Scientist: The target is the endoribonuclease YbeY from an Actinomycetes bacterium: MTVELVNRSGALIPENEIVSLIDFGIGYMELNPECEISMSFVDVQEMEELHIKWMQEDGPTDVLSFPMDMPEKKGDVVTLGDIVISPAVAAKQALDAGHSTEHEMYILVTHGLLHILGYDHADKDEEKIMFALQEKIVEEWKNK

The starting antibody Fv is: VH: EVQLQESGTELVKPGASVKISCKASGYTLYGDQFHWVKQRPEQGLEWIGYIYLNDGDTKYNEKFKVKATLTADQSSSTAYMQLNSLTSEDSAVYFCKRVESGGGDRAYWGQGTTLTVSS VL: DIELTQSPSSLSASLGGKVTITCKASQDIKEYLGWYQHKPGKGPRLLIHYADHLQPGIPSRFRGSGSGRDYSFSISNLEGGDIATYYCLQLRNGRTFGGGTKLEIK

Modelled complex:
């Protein structure tokens, strides 16, 4: 078990599916299956406090990611980082996007994982790579 | 590479209104925040407010609640600020700032829009 | 409303020197304070968040410190590229910039 998950949000979340998705994503990215990720689901107030503290931005956001260690060679076991999600913000985004809150959380979890692994969308080439990976991971996970 | 493009310089008459825009390029997640900051050379920086791209929720500096109206068009990834009842005090450079949602939390600044309110 | 008193309003210093800028809040802001560098024609650049956390890519010669109402920002080993106006910003309640400090290097 490589995922530590804590739900402090007060919302119901699909914990088993989220753990399954992260485990799948770690394998898809060819990382050691014993690599660790911590996940926290928080309410709007806690997210707002974290957003100010770590990013100097106010207002709640959907996900925060905190990279820790990266594997230096194939097969390394490391603690990759922490992902923090607001189910309440995800629900608002899902409504506007026209899909379920659960689907939105799958997208956000995968996006956060890729950021922890060093992917970004600062330019057009990075954007194409990162979002193609994100789509592929979620789609293949759903079809497994 | 340009990630955030503001509309061009504006010259307007007192009493008029102006609407300036801030368009994000690249992939935009729905939950991005767009901020506006006013800069006058001798007055420093003042934060005006922000808007969430996805649902249009806003937060304003109390000083600007009447002067400014923030809106957003999610489909074009564009934030807008309308300034009403213009006076010479509104002549400034206006910067937009995009804060990405989605875990990277990268912030981008526009190039600034110069507004001149002529007497 | 939270006010920030930033001092001094201007500084002149030599290459290789050190400067210190202070920012005093009207009430306890619980370290919710950032330091920005602003150069003409560009947007402000965040250097330090949460009073003393250096942003990625910012050299360690920039430092922040403080707590409660009293905060400091310093630049060591000054370089020509440090010519700018520096602002503190609080986010404890709303957003308030300090008055700014214009740094010149002679």
């Amino acid at each position: 078990m490589t995922v530590e998950l804590v739900n402090r949000s007060g919302a119901l979340i699909p914990e088993n599916e989220i753990v399954s998705l992260i485990d799948f994503g770690i394998g898809y990215m060819e990382l050691n299956p014993e690599c660790e990720i911590s996940m926290s689901f928080v309410d709007v107030q806690e997210m707002e406090e974290l957003h100010i503290k770590w990013m100097q931005e106010d207002g709640p956001t959907d996900v925060l990611s905190f990279p820790m260690d990266m594997p230096e060679k194939k097969g390394d076991v490391v603690t990759l980082g922490d992902i923090v999600i607001s189910p309440a913000v995800a629900a608002k985004q899902a409504l506007d996007a026209g899909h379920s809150t659960e689907h939105e959380m799958y997208i956000l979890v995968t996006h956060g994982l890729l950021h922890i692994l060093g992917y970004d969308h600062a330019d057009k080439d990075e954007e194409k790579i990162m979002f193609a990976l994100q789509e592929k991971i979620v789609e293949e996970w759903k079809n497994k | 590479e340009v990630q955030l493009q503001e509309s061009g310089t504006e010259l307007v008459k007192p009493g008029a209104s102006v609407k300036i825009s801030c368009k994000a390029s690249g992939y935009t997640l729905y939950g991005d925040q767009f901020h506006w900051v006013k800069q006058r050379p001798e007055q420093g920086l003042e934060w005006i407010g922000y808007i969430y791209l996805n649902d249009g929720d806003t937060k304003y500096n109390e000083k600007f609640k009447v002067k400014a109206t923030l809106t957003a068009d999610q489909s074009s990834s564009t934030a807008y600020m309308q300034l009403n009842s213009l006076t010479s005090e509104d002549s400034a450079v206006y910067f937009c700032k995009r804060v990405e949602s989605g875990g990277g939390d990268r912030a981008y600044w526009g190039q600034g829009t110069t507004l001149t309110v002529s007497s | 409303d939270i006010e920030l008193t930033q001092s001094p309003s201007s500084l002149s210093a030599s290459l290789g020197g050190k400067v210190t800028i202070t920012c005093k809040a009207s009430q306890d802001i619980k370290e919710y304070l950032g330091w920005y560098q602003h150069k003409p024609g560009k947007g402000p650049r965040l250097l330090i968040h949460y009073a003393d956390h250096l942003q990625p890519g910012i050299p360690s010669r920039f430092r922040g410190s403080g707590s409660g109402r009293d905060y400091s920002f310093s630049i060591s080993n000054l370089e020509g590229g440090d010519i700018a106006t520096y602002y503190c910003l609080q986010l404890r309640n709303g957003r308030t910039f300090g008055g700014g400090t214009k740094l010149e290097i002679k």

How does it sit?

Colleague: The third VH loop reaches toward target histidines H111, H115 and H121, while both chains surround the acidic E57 and D58. All structures and binding effects here are computed, with no experimental measurement behind them. Numbering is sequential along each chain, and residues without a VH or VL label are the target's.

Scientist: VH N54 hydrogen-bonds to D96. Which way, if any, would VH N54L move binding?

Colleague: Downward, in the prediction. Leucine rests against Q93 and D96 but cannot make that bond, which may be the cost in this setting.

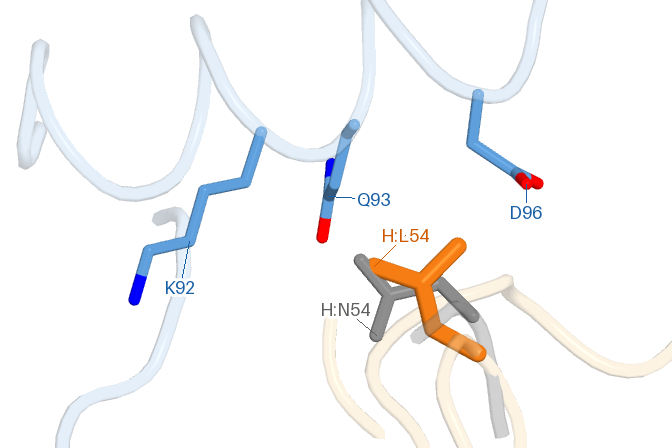
VH N54L beside K92, Q93 and D96, with the old side chain gray, the new orange and target residues blue. The close-ups each come from a single predicted structure, whose polar contacts are dashed; the text goes by what most predictions agree on, which may be fewer bonds.

Scientist: Take VH G26P, Y50F and Y52W with VL H49I. The glycine grazes E127, the tyrosines meet D58 and the P60 backbone, and the histidine contacts W54 and Q56. Is the interaction likely to be reinforced?

Colleague: No, likely badly undermined. No reliable pose emerges, so no single swap can be blamed.

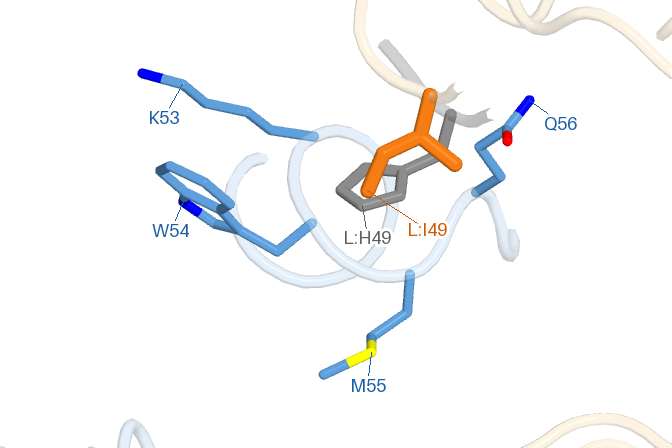
VL H49I near W54 and Q56.

Scientist: In VH, Y50 lies against D58, V99 against E57, S101 brushes T61, D62 and Q93, and G103 pairs backbones with V63. How would you classify VH Y50R, V99R, S101H and G103H together?

Colleague: Strongly affinity-reducing, as modelled. The placement becomes uncertain; three enlarged residues in one loop may crowd it.

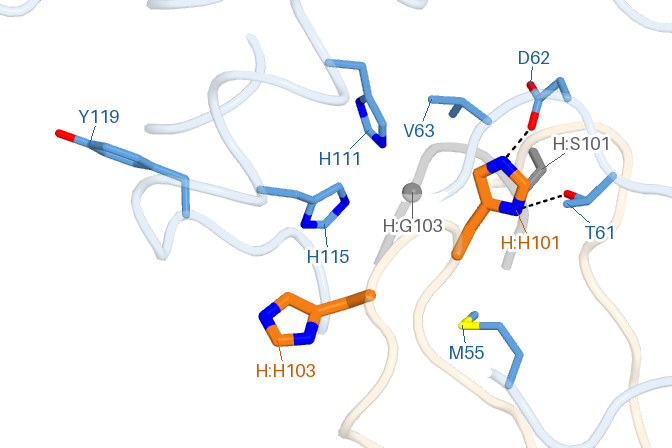
VH S101H and G103H near T61, D62 and V63.

Scientist: VL R95 forms salt bridges with E57 and D58. Is VL R95K going to bind worse?

Colleague: No, it is predicted to bind far better and becomes the incumbent. Lysine lies against D58 and keeps only that bridge. The slimmer group may fit more easily, but the contacts don't explain so large a gain.

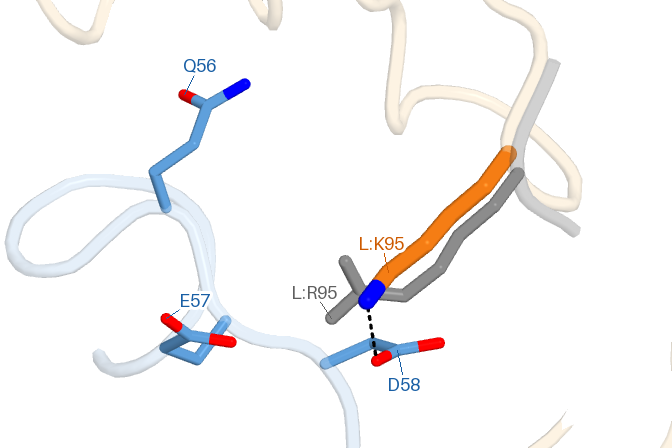
VL R95K beside E57 and D58.

Scientist: In the incumbent, VH Y27 contacts E127 and VH G104 has no steady partner. How do VH Y27L and G104R change binding?

Colleague: They boost predicted binding, and both carry forward. Leucine packs against E127 and F131, while arginine bridges to D120, leans on H115 and bonds to its backbone. Positive charge plausibly suits this acidic spot, though neither swap is isolated.

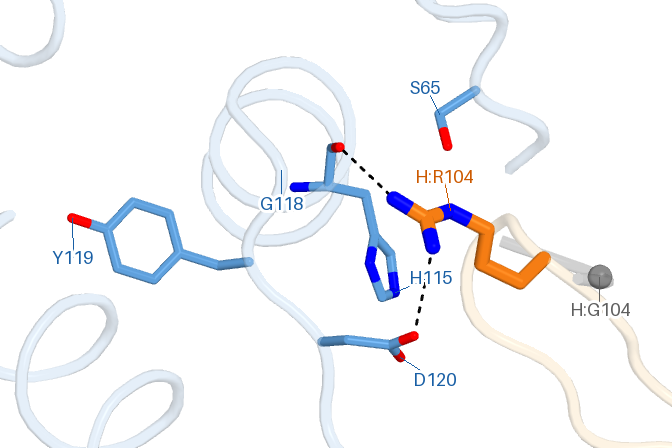
VH G104R near H115 and D120.

Scientist: VH G31 just brushes Q93. In what direction would VH G31T take binding?

Colleague: Down from the incumbent, by the computation. Threonine touches V89 and hydrogen-bonds to Q93, while VL L91 leaves I52. The new contacts don't account for the drop.

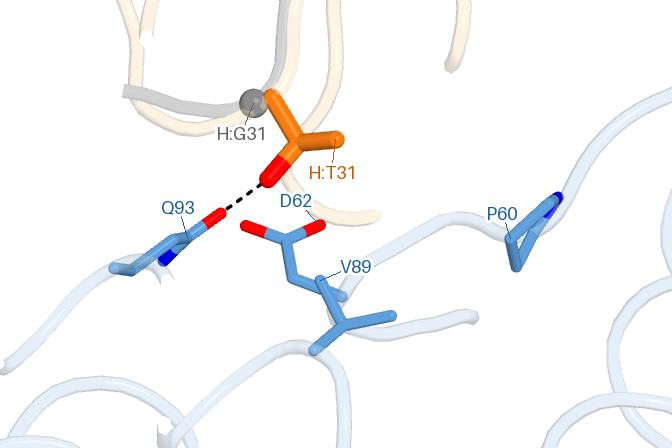
VH G31T near V89 and Q93.

Scientist: VH Y50 rests against D58. Would VH Y50R alone reinforce the interaction?

Colleague: No, it is expected to undermine it severely. Arginine finds no steady partner despite the nearby acid, and VH D57 loses its bridge to K92. The ring's flat packing probably matters more than charge.

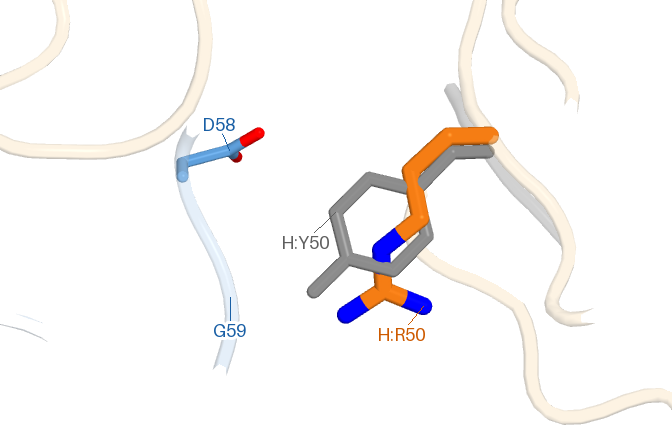
VH Y50R near D58 and G59.

Scientist: VH R106 makes a salt bridge with D120. Is VH R106W affinity-enhancing, affinity-reducing or neutral?

Colleague: Affinity-reducing, in the model. Tryptophan packs against D120 and hydrogen-bonds to it, but a neutral ring seems a poor substitute for the charge pair.

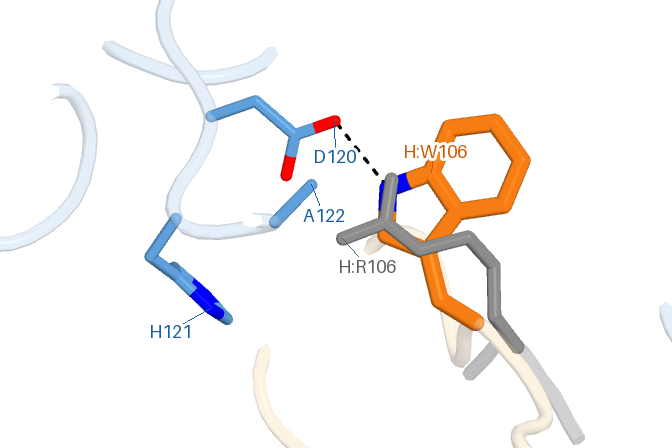
VH R106W beside D120.

Scientist: VH S101 grazes T61 and D62, and VL L91 touches I52, Q56, E57 and D58. Will VH S101G with VL L91M bind worse?

Colleague: Yes, far worse is the prediction. Both keep their neighbours, but VH R104 loses its bond to the H115 backbone. Extra flexibility may contribute; the contacts explain little.

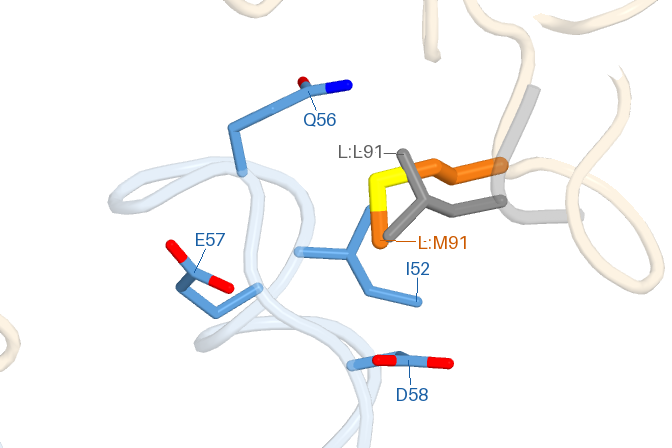
VL L91M among I52, Q56, E57 and D58.

Scientist: VH L29 touches F131, VH G103 pairs with the V63 and S65 backbone, VL Y32 meets I52, and VL L89 skims Q56. What do VH L29I and G103D with VL Y32I and L89V do?

Colleague: They sharply erode modelled binding. The VL replacements keep their partners, but VH I29 leaves F131, and VH D103 touches H121 instead of pairing with the strand. That pairing may need glycine, though four swaps blur the cause.

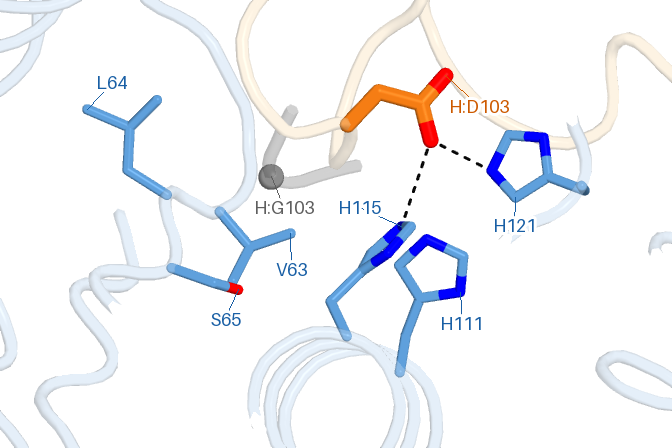
VH G103D near V63, S65 and H121.

Scientist: VL Y32 sits against I52, and VL G34 hardly reaches Q56. Where would VL Y32W with G34L move binding?

Colleague: Steeply downward, as computed. Tryptophan adds K53 and leucine still only grazes Q56, while VL L46, Y50 and L91 each lose a contact. The added bulk may displace them.

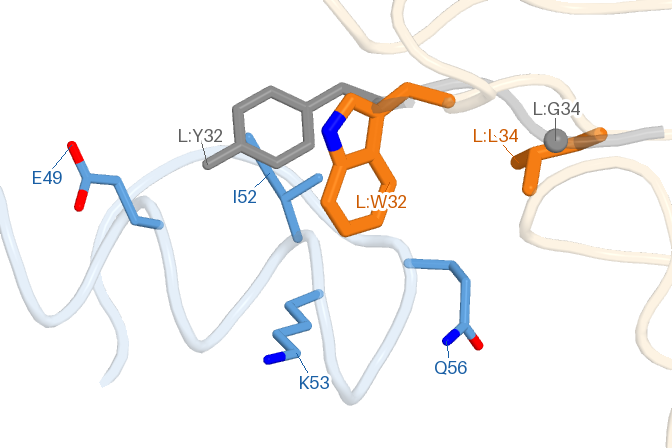
VL Y32W and G34L near I52, K53 and Q56.

Scientist: VH Y50 meets D58, VH N54 now skims Q93 and D96, VH E100 bonds to H121, and VL L89 grazes Q56. Do VH Y50F, N54Y and E100T with VL L89D reinforce the interaction?

Colleague: No, they likely weaken it. Phenylalanine keeps D58, tyrosine bonds to the D96 backbone, and aspartate bonds to Q56. However, threonine misses H121 and VL K95 leaves D58, losses that may outweigh the gains.

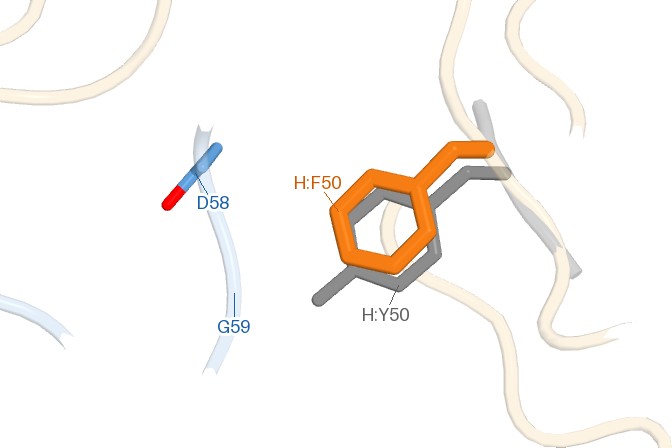
VH Y50F beside D58 and G59.

Scientist: VH Y30 packs against Q93 and A97, VH G31 and N54 brush that helix, and VL K95 bridges to D58. How do you classify VH Y30K, G31T and N54L with VL K95N?

Colleague: Affinity-enhancing, by prediction, so all four enter the incumbent. Lysine bridges to D96, threonine meets V89 and bonds to Q93, leucine covers K92, Q93 and D96, and asparagine bonds to D58. VH G31T and N54L each lost alone on earlier backgrounds, so context may matter, perhaps because lysine now supplies D96 with a polar partner.

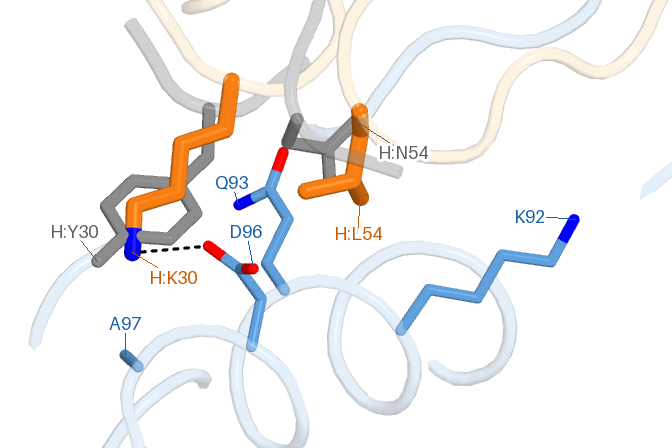
VH Y30K and N54L along K92, Q93, D96 and A97.

Scientist: The VH G102 backbone bonds to D62, H111 and H115. Does VH G102K bind worse?

Colleague: Yes, worse in the prediction. Those bonds survive and lysine adds bridges to D62 and E104, but VH T31 loses its V89 contact and Q93 bond. Burying a long charged chain may cost more than it returns.

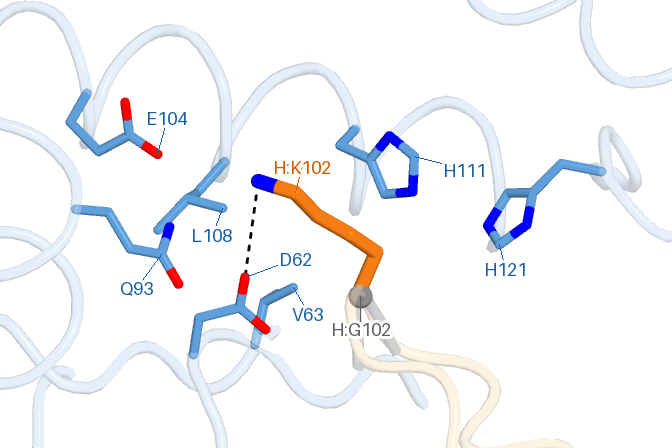
VH G102K among D62, E104, L108 and H111.

Scientist: VL G34 is scarcely in contact with Q56. Briefly, how does VL G34H change binding?

Colleague: It greatly erodes expected binding. Histidine bonds to the Q56 backbone, but VL L89 loses its own bond to Q56 and VL H49 leaves W54. There seems to be little spare room.

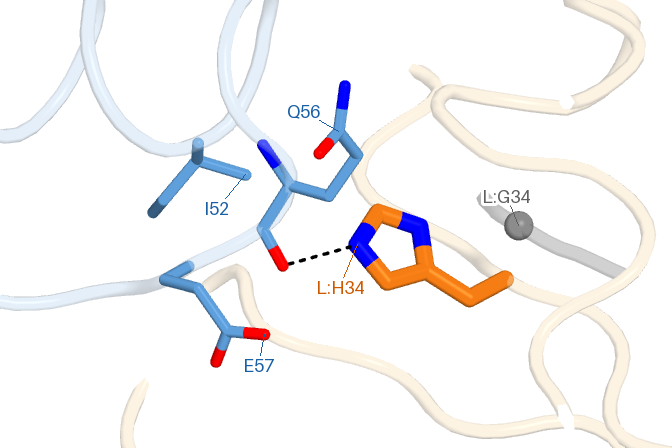
VL G34H beside Q56.

Scientist: VH K97 forms a salt bridge with E57. Which way would VH K97N shift binding?

Colleague: Downward, as modelled. Asparagine makes no lasting contact, probably being too short and lacking the charge E57 favors.

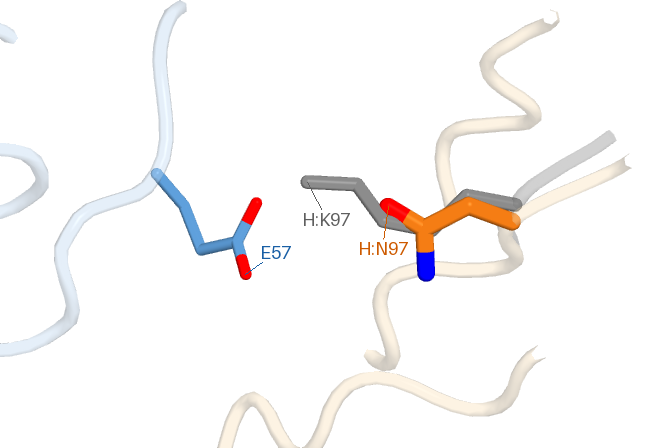
VH K97N near E57.

Scientist: VH V99 packs against E57. Is VH V99Y likely to reinforce the interaction?

Colleague: No, it likely undermines it heavily. Tyrosine keeps E57 and bonds to H51, but VH D105 loses its bonds to H51 and T61. The ring apparently displaces a useful neighbour.

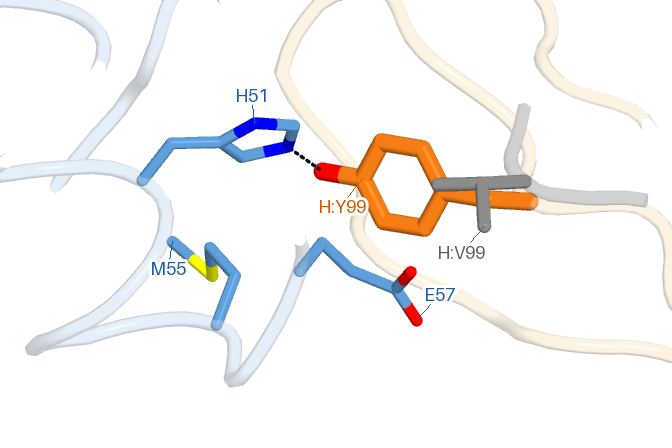
VH V99Y near H51 and E57.

Scientist: Which design is best overall?

Colleague: The one carrying VH Y27L, Y30K, G31T, N54L and G104R, with VL R95N reached through lysine. It has a confident modelled interface and is predicted to bind far better than the start: VH: EVQLQESGTELVKPGASVKISCKASGLTLKTDQFHWVKQRPEQGLEWIGYIYLLDGDTKYNEKFKVKATLTADQSSSTAYMQLNSLTSEDSAVYFCKRVESGGRDRAYWGQGTTLTVSS VL: DIELTQSPSSLSASLGGKVTITCKASQDIKEYLGWYQHKPGKGPRLLIHYADHLQPGIPSRFRGSGSGRDYSFSISNLEGGDIATYYCLQLRNGNTFGGGTKLEIK

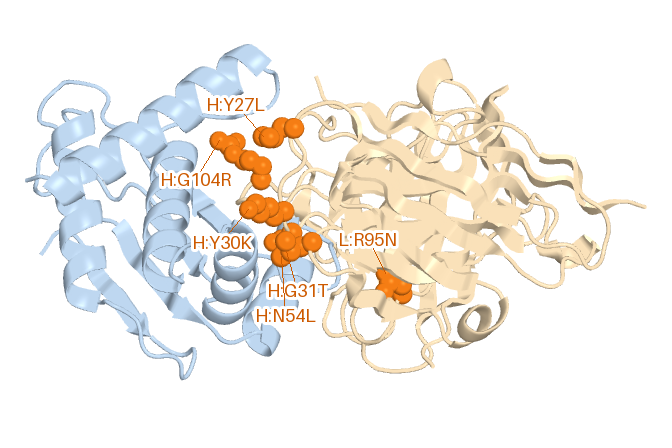
The final complex, with the target pale blue, the binder pale orange and changed side chains as orange spheres.

Scientist: So what does this target want from a binder?

Colleague: The predictions favor positive charges facing its acids: VH K97 at E57, VH R104 and R106 near D120, and VH K30 at D96, though two of these arrived in combinations. D58 suits a ring at VH 50 and lysine or, in combination, asparagine at VL 95. Leucines at VH 27 and 54 and threonine at VH 31 fit the target's helices in the company they arrived with.

They also favor glycines at VH 102 and 103, whose backbones bond near the histidines, and small residues at VH 99 and VL 34. Avoid bulk in those places and the loss of charge at VH 97 or 106, and distrust a new contact that displaces existing ones.